Fitting a Minibinder to a Bacterial Sugar Phosphatase

A protein surface that mixes aromatic rings with charged and polar groups poses a double problem. A binder must cover the rings while supplying partners for the polar groups that it cuts off from water. Such a site, formed mostly by loops, occurs on D,D-heptose 1,7-bisphosphate phosphatase from Pseudomonadota, the target here.

The target sequence is: MNQSQKNKALFLDRDGVVNVDHGYVYQSERFEFIEGVFSTCKAFYDAGYKIIIVTNQSGIGRGYYTEADFIALTSWMKAQFSAHQILISDVYFCPHHPKNALPEYLKQCACRKPAPGMLLQGISEHNIDPQQSIMVGDKKSDMQAAEQAGIATRVLVHSGQQFDDSAKQTADFIFNSINDLPALL

The starting binder, a helical protein of 89 residues, is: QPLPDFSSLSGRELAELLDEILDAMSPEQRRAAIAQIRRANRSAKSHREQYRRRFDAIASVMRTGGDENDNFAEYFERWLEEYRPRIRR

The two are predicted to dock like this:
């Protein structure tokens, strides 16, 4: 039993953290990586962090694009990280929306942030110690999901949606983008 | 209510506007608009062109709606025509 060998993780929102938030991005031709994302993720990967993406994808539930579109984009994105010698450990997504979604996606679920379901699944499946782990997001809902999952370090970035003072109060650090994250190493 | 100037909106703000407009439509109109959006978006050459096509689809569906939707659809189309060159950028 490897109780003392829990892993540490860098949990990332996608839109506004990994890529520019153009809204409902589902094609690689529109996927614009944020400056410094590869060098930052490489530094954390080399420091022994598992890199795990957790993303709300309500565009699927709303019908703007499909799970197949998301899977294809995700495969392409992971190949770009792999070309930088970074293995993404997993990508968790929530396709649901509580209103005005296709019937199969119309629900109140446990996975859509601010609910912690995706983070809790990543913690369980990858044997993560949340007390040694980081969540990076651009919204209050990212910070709330991380807090409920017990993640010790919560980072809010300006590179996505604008946020107010109530969101700032939920974060341990506020940076301009993921490019500043190596300060925590 | 007057629609905001598209040229001043970020992609995230355009996404929020798209959701707001679609959420206000009848379920039947919303489904028709989404079907057109899916067909049109795959060939777009830029992110702003995708949003223009999304809003054009909404306007098209509103033109085929009932009498109470006609004035809004006409207003929305005039608003798009006024700002269309900026959206293409």
């Amino acid at each position: 039993m490897n109780q003392s060998q829990k892993n540490k993780a860098l949990f990332l929102d996608r839109d506004g953290v990994v890529n520019v938030d153009h809204g409902y991005v589902y094609q690689s031709e529109r996927f614009e990586f944020i400056e410094g994302v590869f060098s930052t993720c490489k530094a954390f990967y080399d420091a022994g962090y598992k890199i795990i993406i957790v993303t709300n994808q309500s565009g699927i539930g709303r019908g703007y694009y499909t799970e197949a579109d998301f899977i294809a984009l995700t495969s392409w994105m992971k190949a770009q990280f792999s070309a930088h010698q970074i293995l993404i450990s997993d990508v968790y997504f929530c396709p649901h929306h509580p209103k005005n979604a296709l019937p199969e996606y119309l629900k109140q679920c446990a996975c859509r942030k601010p609910a912690p379901g995706m983070l809790l699944q990543g913690i369980s499946e990858h044997n993560i110690d949340p007390q040694q782990s980081i969540m990076v997001g651009d919204k209050k809902s990212d910070m709330q999901a991380a807090e409920q999952a017990g993640i010790a370090t919560r980072v809010l970035v300006h590179s996505g949606q604008q946020f107010d003072d109530s969101a700032k109060q939920t974060a341990d650090f506020i940076f301009n983008s993921i490019n500043d994250l190596p300060a925590l190493l | 209510q007057p629609l905001p100037d598209f040229s001043s909106l970020s992609g995230r703000e355009l996404a929020e506007l798209l959701d707001e407009i679609l959420d206000a439509m009848s379920p039947e109109q919303r489904r028709a608009a989404i079907a057109q959006i899916r067909r049109a978006n795959r060939s777009a050459k830029s992110h702003r062109e995708q949003y223009r096509r999304r809003f054009d689809a909404i306007a098209s569906v509103m033109r085929t709606g009932g009498d109470e939707n006609d004035n809004f659809a006409e207003y929305f189309e005039r608003w798009l025509e006024e700002y269309r060159p900026r959206i293409r950028r």

All structures and effects described here are computed predictions, and none is measured. In the starting model, the binder's first helix lies against the target's Tyr24, Arg62 and Tyr64. Its second helix also meets Tyr64, while the following loop and third helix face the target's His22, Gly23, Gln27 and Arg30. Each candidate makes one mutation in the best design so far.

With the binder's aspartate 19 changed to serine, its hold on the target is predicted to loosen greatly. Asp19, in the first helix, hydrogen-bonds to the target's Tyr24 and Tyr64 and forms a salt bridge with Arg62. Serine is shorter and uncharged, so it probably cannot maintain this network. The model finds no reliable placement for the candidate.

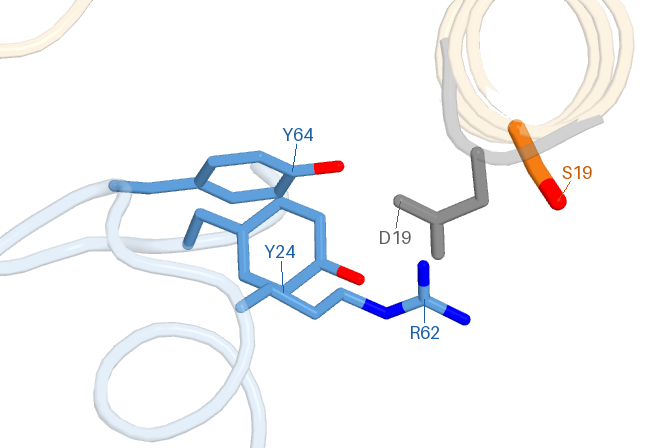
Aspartate 19 to serine is overlaid on the earlier pose near the target's Tyr24, Arg62 and Tyr64, with the old side chain gray, the new one orange and target residues blue. The close-ups each come from a single predicted structure, whose polar contacts are dashed; the text follows the consensus of the predictions, so the two can differ.

Following the mutation of arginine 54 to glutamate, the binder is expected to bind about as tightly as the best design so far. This third-helix arginine only grazes the target's Gly23, Tyr24 and Tyr26, and glutamate makes no lasting contact. The binder's Gln50 also loses its hydrogen bond to the target's Gln27. The position seems peripheral enough to tolerate a charge reversal, but arginine stays.

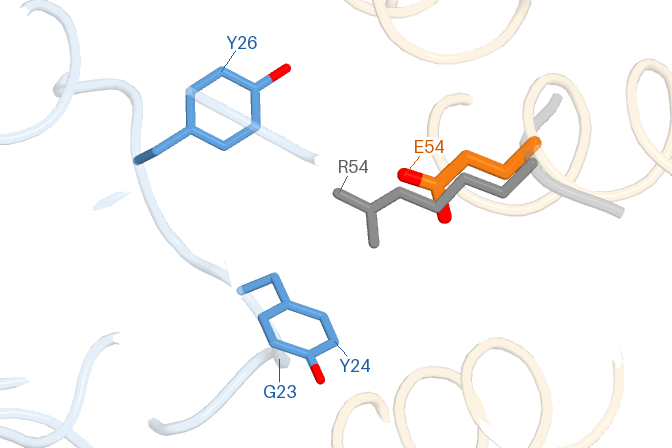
Arginine 54 to glutamate is shown beside the target's Gly23, Tyr24 and Tyr26.

For aspartate 23 to glutamine, the prediction is that binding falls sharply. From the first helix, Asp23 pairs with the target's Arg62 and hydrogen-bonds to Asn100. Glutamine can form hydrogen bonds but is longer and neutral, and the candidate has no dependable docked position. A short acid probably suits this positively charged patch.

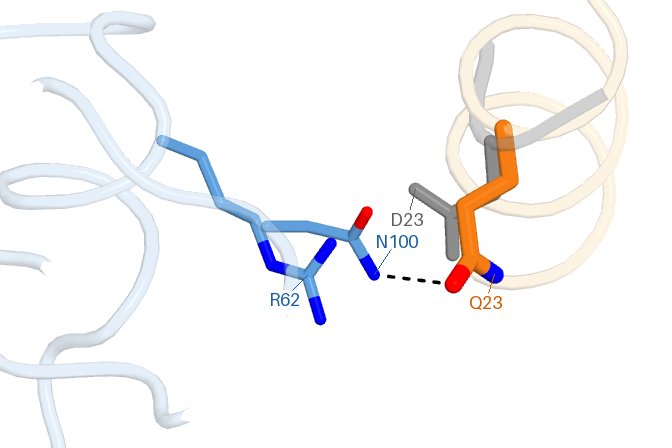
Aspartate 23 to glutamine is shown with the target's Arg62 and Asn100.

Histidine 47 to aspartate, compared with the best design so far, is predicted to reduce affinity. His47, in the third helix, rests against the target's His22. Aspartate keeps that contact and adds a salt bridge to the target's Arg30, so the contacts do not explain the decline. A new ion pair need not repay the cost of taking charges out of water.

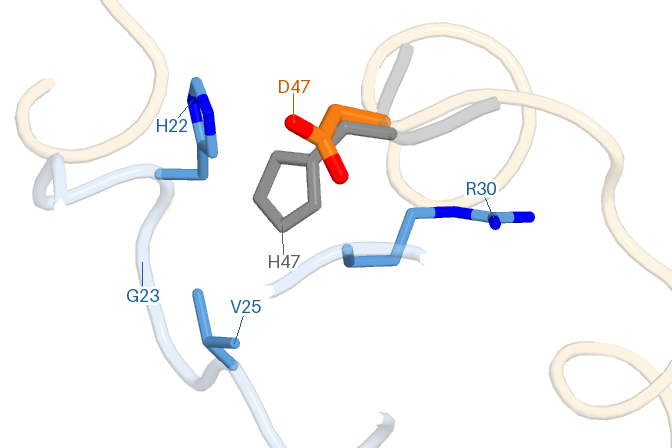
Histidine 47 to aspartate is shown among the target's His22, Gly23, Val25 and Arg30.

In the modelled complex, the serine 46 to asparagine candidate binds about as favorably as the best design so far. Either small polar residue at this loop position merely brushes the target's Arg30. The exchange appears to matter little and is not retained.

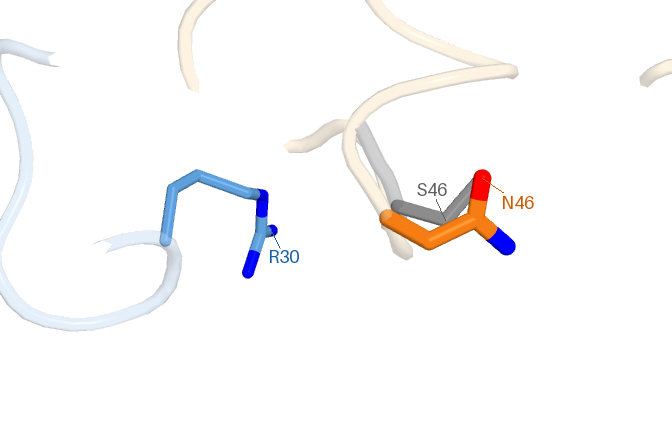
Serine 46 to asparagine is shown next to the target's Arg30.

Provided isoleucine 37 is changed to phenylalanine, the binder's hold is predicted to tighten. Isoleucine at this second-helix position has no persistent contact with the target, whereas phenylalanine packs against the target's Tyr64. The longer, flat side chain plausibly closes a gap and buries more of the tyrosine ring. The binder's Arg38 also gains a salt bridge to the target's Asp69. This candidate becomes the best design so far, and Phe37 is carried forward.

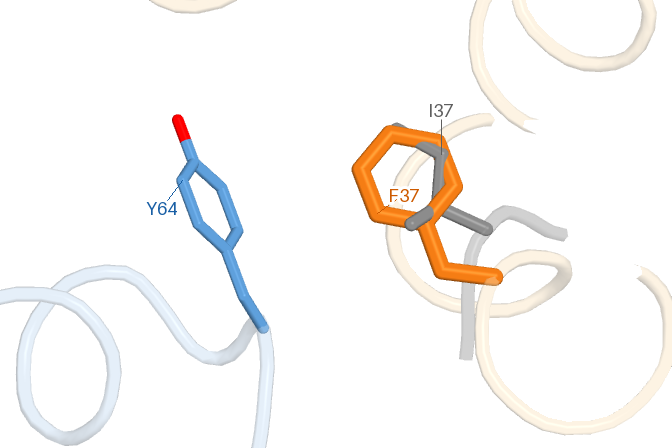
Isoleucine 37 to phenylalanine is shown with the target's Tyr64.

After leucine 18 is mutated to glutamate, the binder is expected to bind far less tightly. Leu18, in the first helix, provides nonpolar cover for the target's Tyr64. Glutamate would press a charge against that ring, a likely reason why no credible complex emerges.

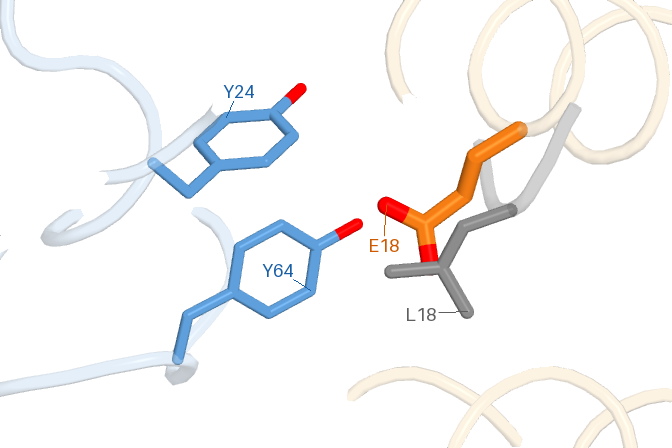
Leucine 18 to glutamate is shown near the target's Tyr24 and Tyr64.

The forecast for histidine 47 to phenylalanine is a steep drop in binding. Phenylalanine preserves a ring at the position facing the target's His22, yet the model cannot place the binder with confidence. Since aspartate also fares worse than histidine, the site may prefer a side chain that combines a compact ring with hydrogen-bonding ability.

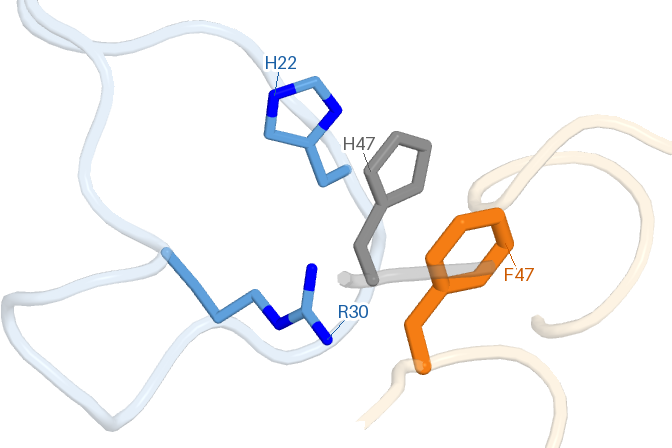
Histidine 47 to phenylalanine is shown with the target's His22 and Arg30.

Glutamine 50 to alanine is predicted to lower affinity relative to the best design so far. Gln50, in the third helix, hydrogen-bonds to the target's Gln27 and lies against its Arg30. Alanine has no amide and scarcely reaches the arginine. Elsewhere, the binder's Ile34 leaves the target's Gly63, and Arg38 trades its salt bridge for packing on Tyr64. The hydrogen bond to Gln27 also vanished in the Glu54 candidate without evident cost, so lost packing may contribute here.

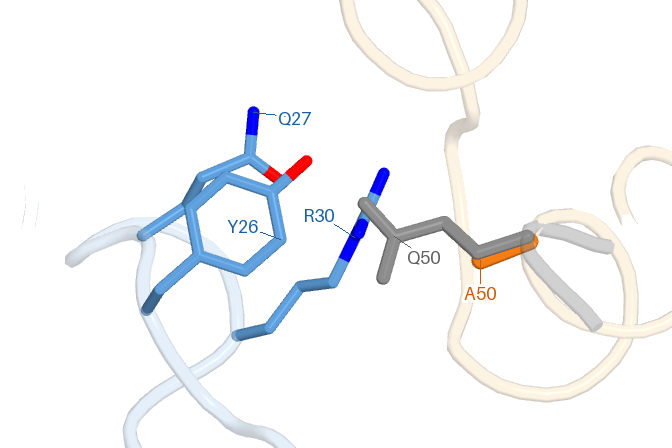
Glutamine 50 to alanine is shown beside the target's Tyr26, Gln27 and Arg30.

When aspartate 19 to serine is modelled again, now with Phe37 present, the candidate binds far less favorably than the best design so far. Once more it has no reliable pose. The added ring packing evidently cannot replace the links from Asp19 to the target's Tyr24, Arg62 and Tyr64.

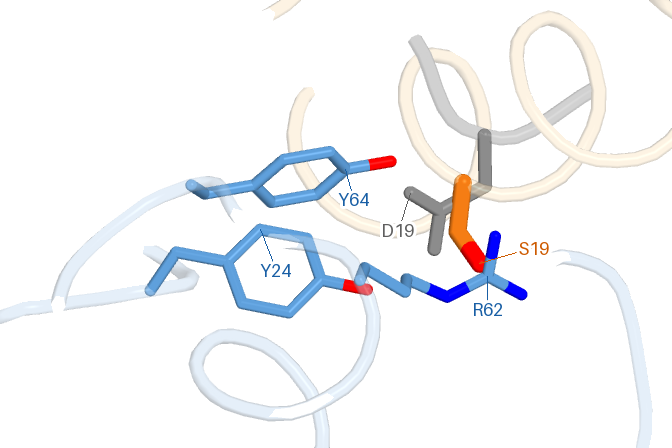
Aspartate 19 to serine is overlaid on the earlier design's pose with the target's Tyr24, Arg62 and Tyr64.

With phenylalanine 37 changed to glutamine, the binder's hold is predicted to loosen. Glutamine makes only glancing contact with the target's Tyr64, where phenylalanine packs against it. The binder's Arg42 takes over the salt bridge to the target's Asp69 from Arg38 and gains a backbone hydrogen bond with Gln27, apparently without making up the difference. Together with the isoleucine result, this suggests that position 37 benefits from an aromatic face.

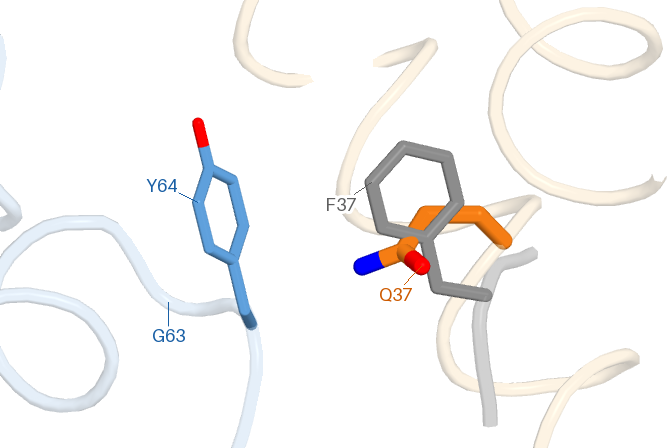
Phenylalanine 37 to glutamine is shown with the target's Gly63 and Tyr64.

Following arginine 38 to tryptophan, the binder is expected to bind much less tightly. In the best design so far, this second-helix arginine forms a salt bridge with the target's Asp69. Tryptophan removes the charge and substitutes a rigid, bulky ring for a flexible chain. Either change could matter, and the candidate yields no trustworthy structure to distinguish them.

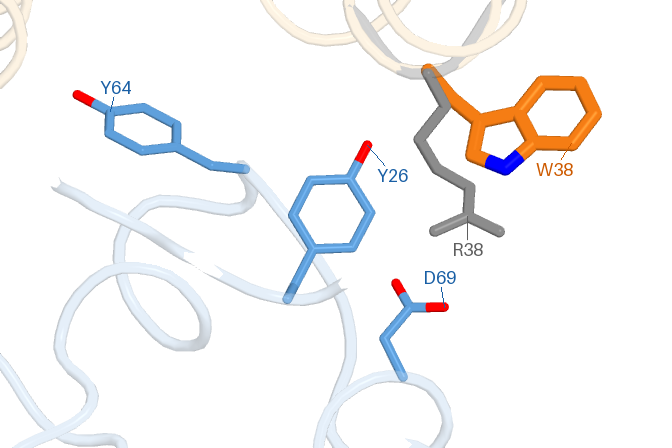
Arginine 38 to tryptophan is overlaid on the earlier pose near the target's Tyr26, Tyr64 and Asp69.

For alanine 44 to phenylalanine, computed binding is down by a large margin. Ala44 sits in the loop and makes a backbone hydrogen bond with the target's Arg30. Phenylalanine loses this bond and only skims the target's Gln27. The binder's Gln50 gains a hydrogen bond to Tyr26 but no longer packs on the target's Arg30, Tyr51 releases the His22 backbone, and Arg38 loses its salt bridge. A large side chain probably keeps the loop from approaching closely.

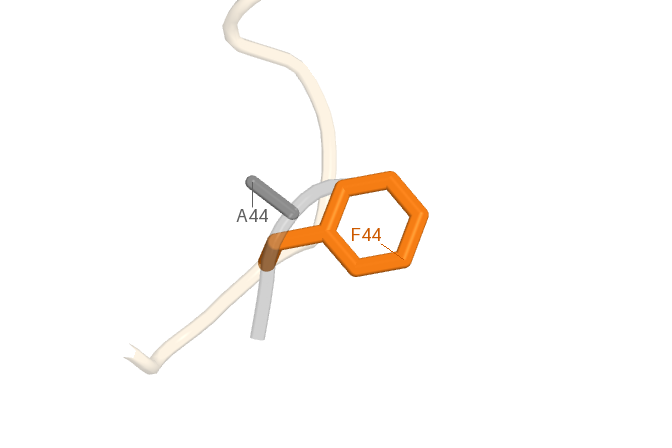
Alanine 44 to phenylalanine is shown with the old binder laid onto the new pose and no target residue close enough to draw.

Aspartate 19 to tyrosine is predicted to reduce affinity severely, and no convincing pose results. Tyrosine offers a hydroxyl and a ring to the target's Tyr24 and Tyr64, but no charge for Arg62. As both a smaller and a larger neutral residue fare poorly, the site appears to call for a compact carboxylate.

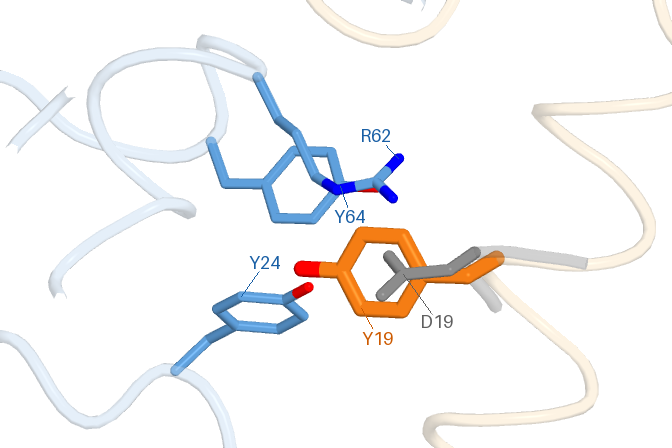
Aspartate 19 to tyrosine is overlaid on the earlier pose with the target's Tyr24, Arg62 and Tyr64.

In the modelled complex, the tyrosine 51 to tryptophan candidate binds more favorably than the best design so far. Tyr51, in the third helix, hydrogen-bonds to the target's backbone at His22 and Gly23. Tryptophan keeps the bond to His22 and lays its broader ring on Gly23 and Tyr24, while the binder's Leu18 also comes to rest on Tyr24. Glycine has no side chain, which probably lets the ring lie close. The binder's Ile34 leaves Gly63 and Arg38 moves from Asp69 onto Tyr64, suggesting that their former contacts are dispensable. Trp51 is carried forward.

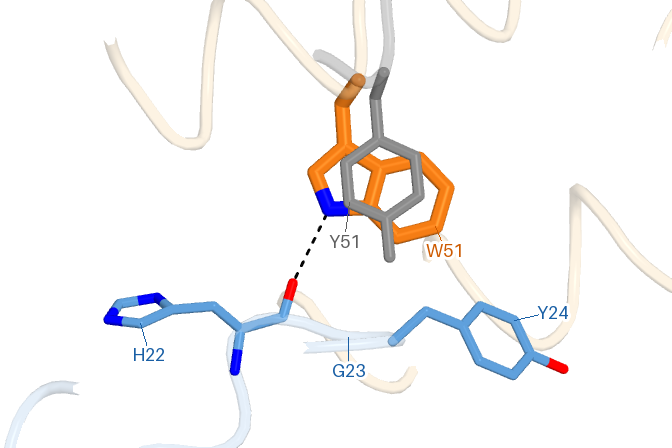
Tyrosine 51 to tryptophan is shown with the target's His22, Gly23 and Tyr24.

If alanine 44 is changed to arginine, the binder's hold is predicted to loosen greatly. The backbone hydrogen bond with the target's Arg30 disappears, the new arginine finds no stable partner, and the binder shifts. Its Leu18 and Asp19 lose the target's Tyr24, its Leu22 meets Asn100, and its own Arg30 comes against the like-charged Lys99 of the target. Phenylalanine and arginine differ in chemistry but share bulk, so size is the likely difficulty.

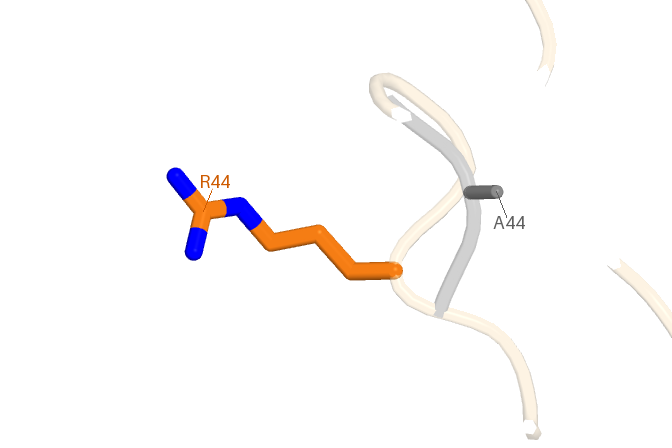
Alanine 44 to arginine is shown with the old binder laid onto the new pose and no target residue within drawing range.

The best design overall combines isoleucine 37 to phenylalanine with tyrosine 51 to tryptophan. It has a confidently modelled interface and is predicted to bind far better than the starting binder.

Its sequence is: QPLPDFSSLSGRELAELLDEILDAMSPEQRRAAIAQFRRANRSAKSHREQWRRRFDAIASVMRTGGDENDNFAEYFERWLEEYRPRIRR

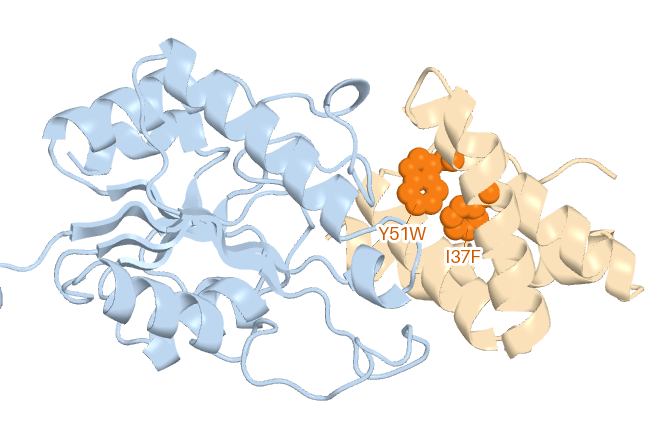
The final complex is shown with the target pale blue, the binder pale orange and the side chains that differ from the start as orange spheres.

For this target, the predictions favor short acids set among nonpolar side chains. The binder's Asp19 links the target's Tyr24, Arg62 and Tyr64, while Asp23 engages Arg62, Lys99 and Asn100. Leu18 and an aromatic ring at position 37 cover the target's Tyr64, alongside Leu22 and Ile34, whose contributions are untested. Position 51 favors a broad ring that can lie on the target's Gly23 and Tyr24 while donating a hydrogen bond to the His22 backbone. Around the target's Arg30, the preferred binder residues are a small alanine at 44, histidine at 47 and glutamine at 50. Positions 46 and 54 tolerate the mutations tried. The predictions argue against neutralizing either aspartate, placing a charge at 18 or a polar side chain at 37, and adding bulk at 38 or 44.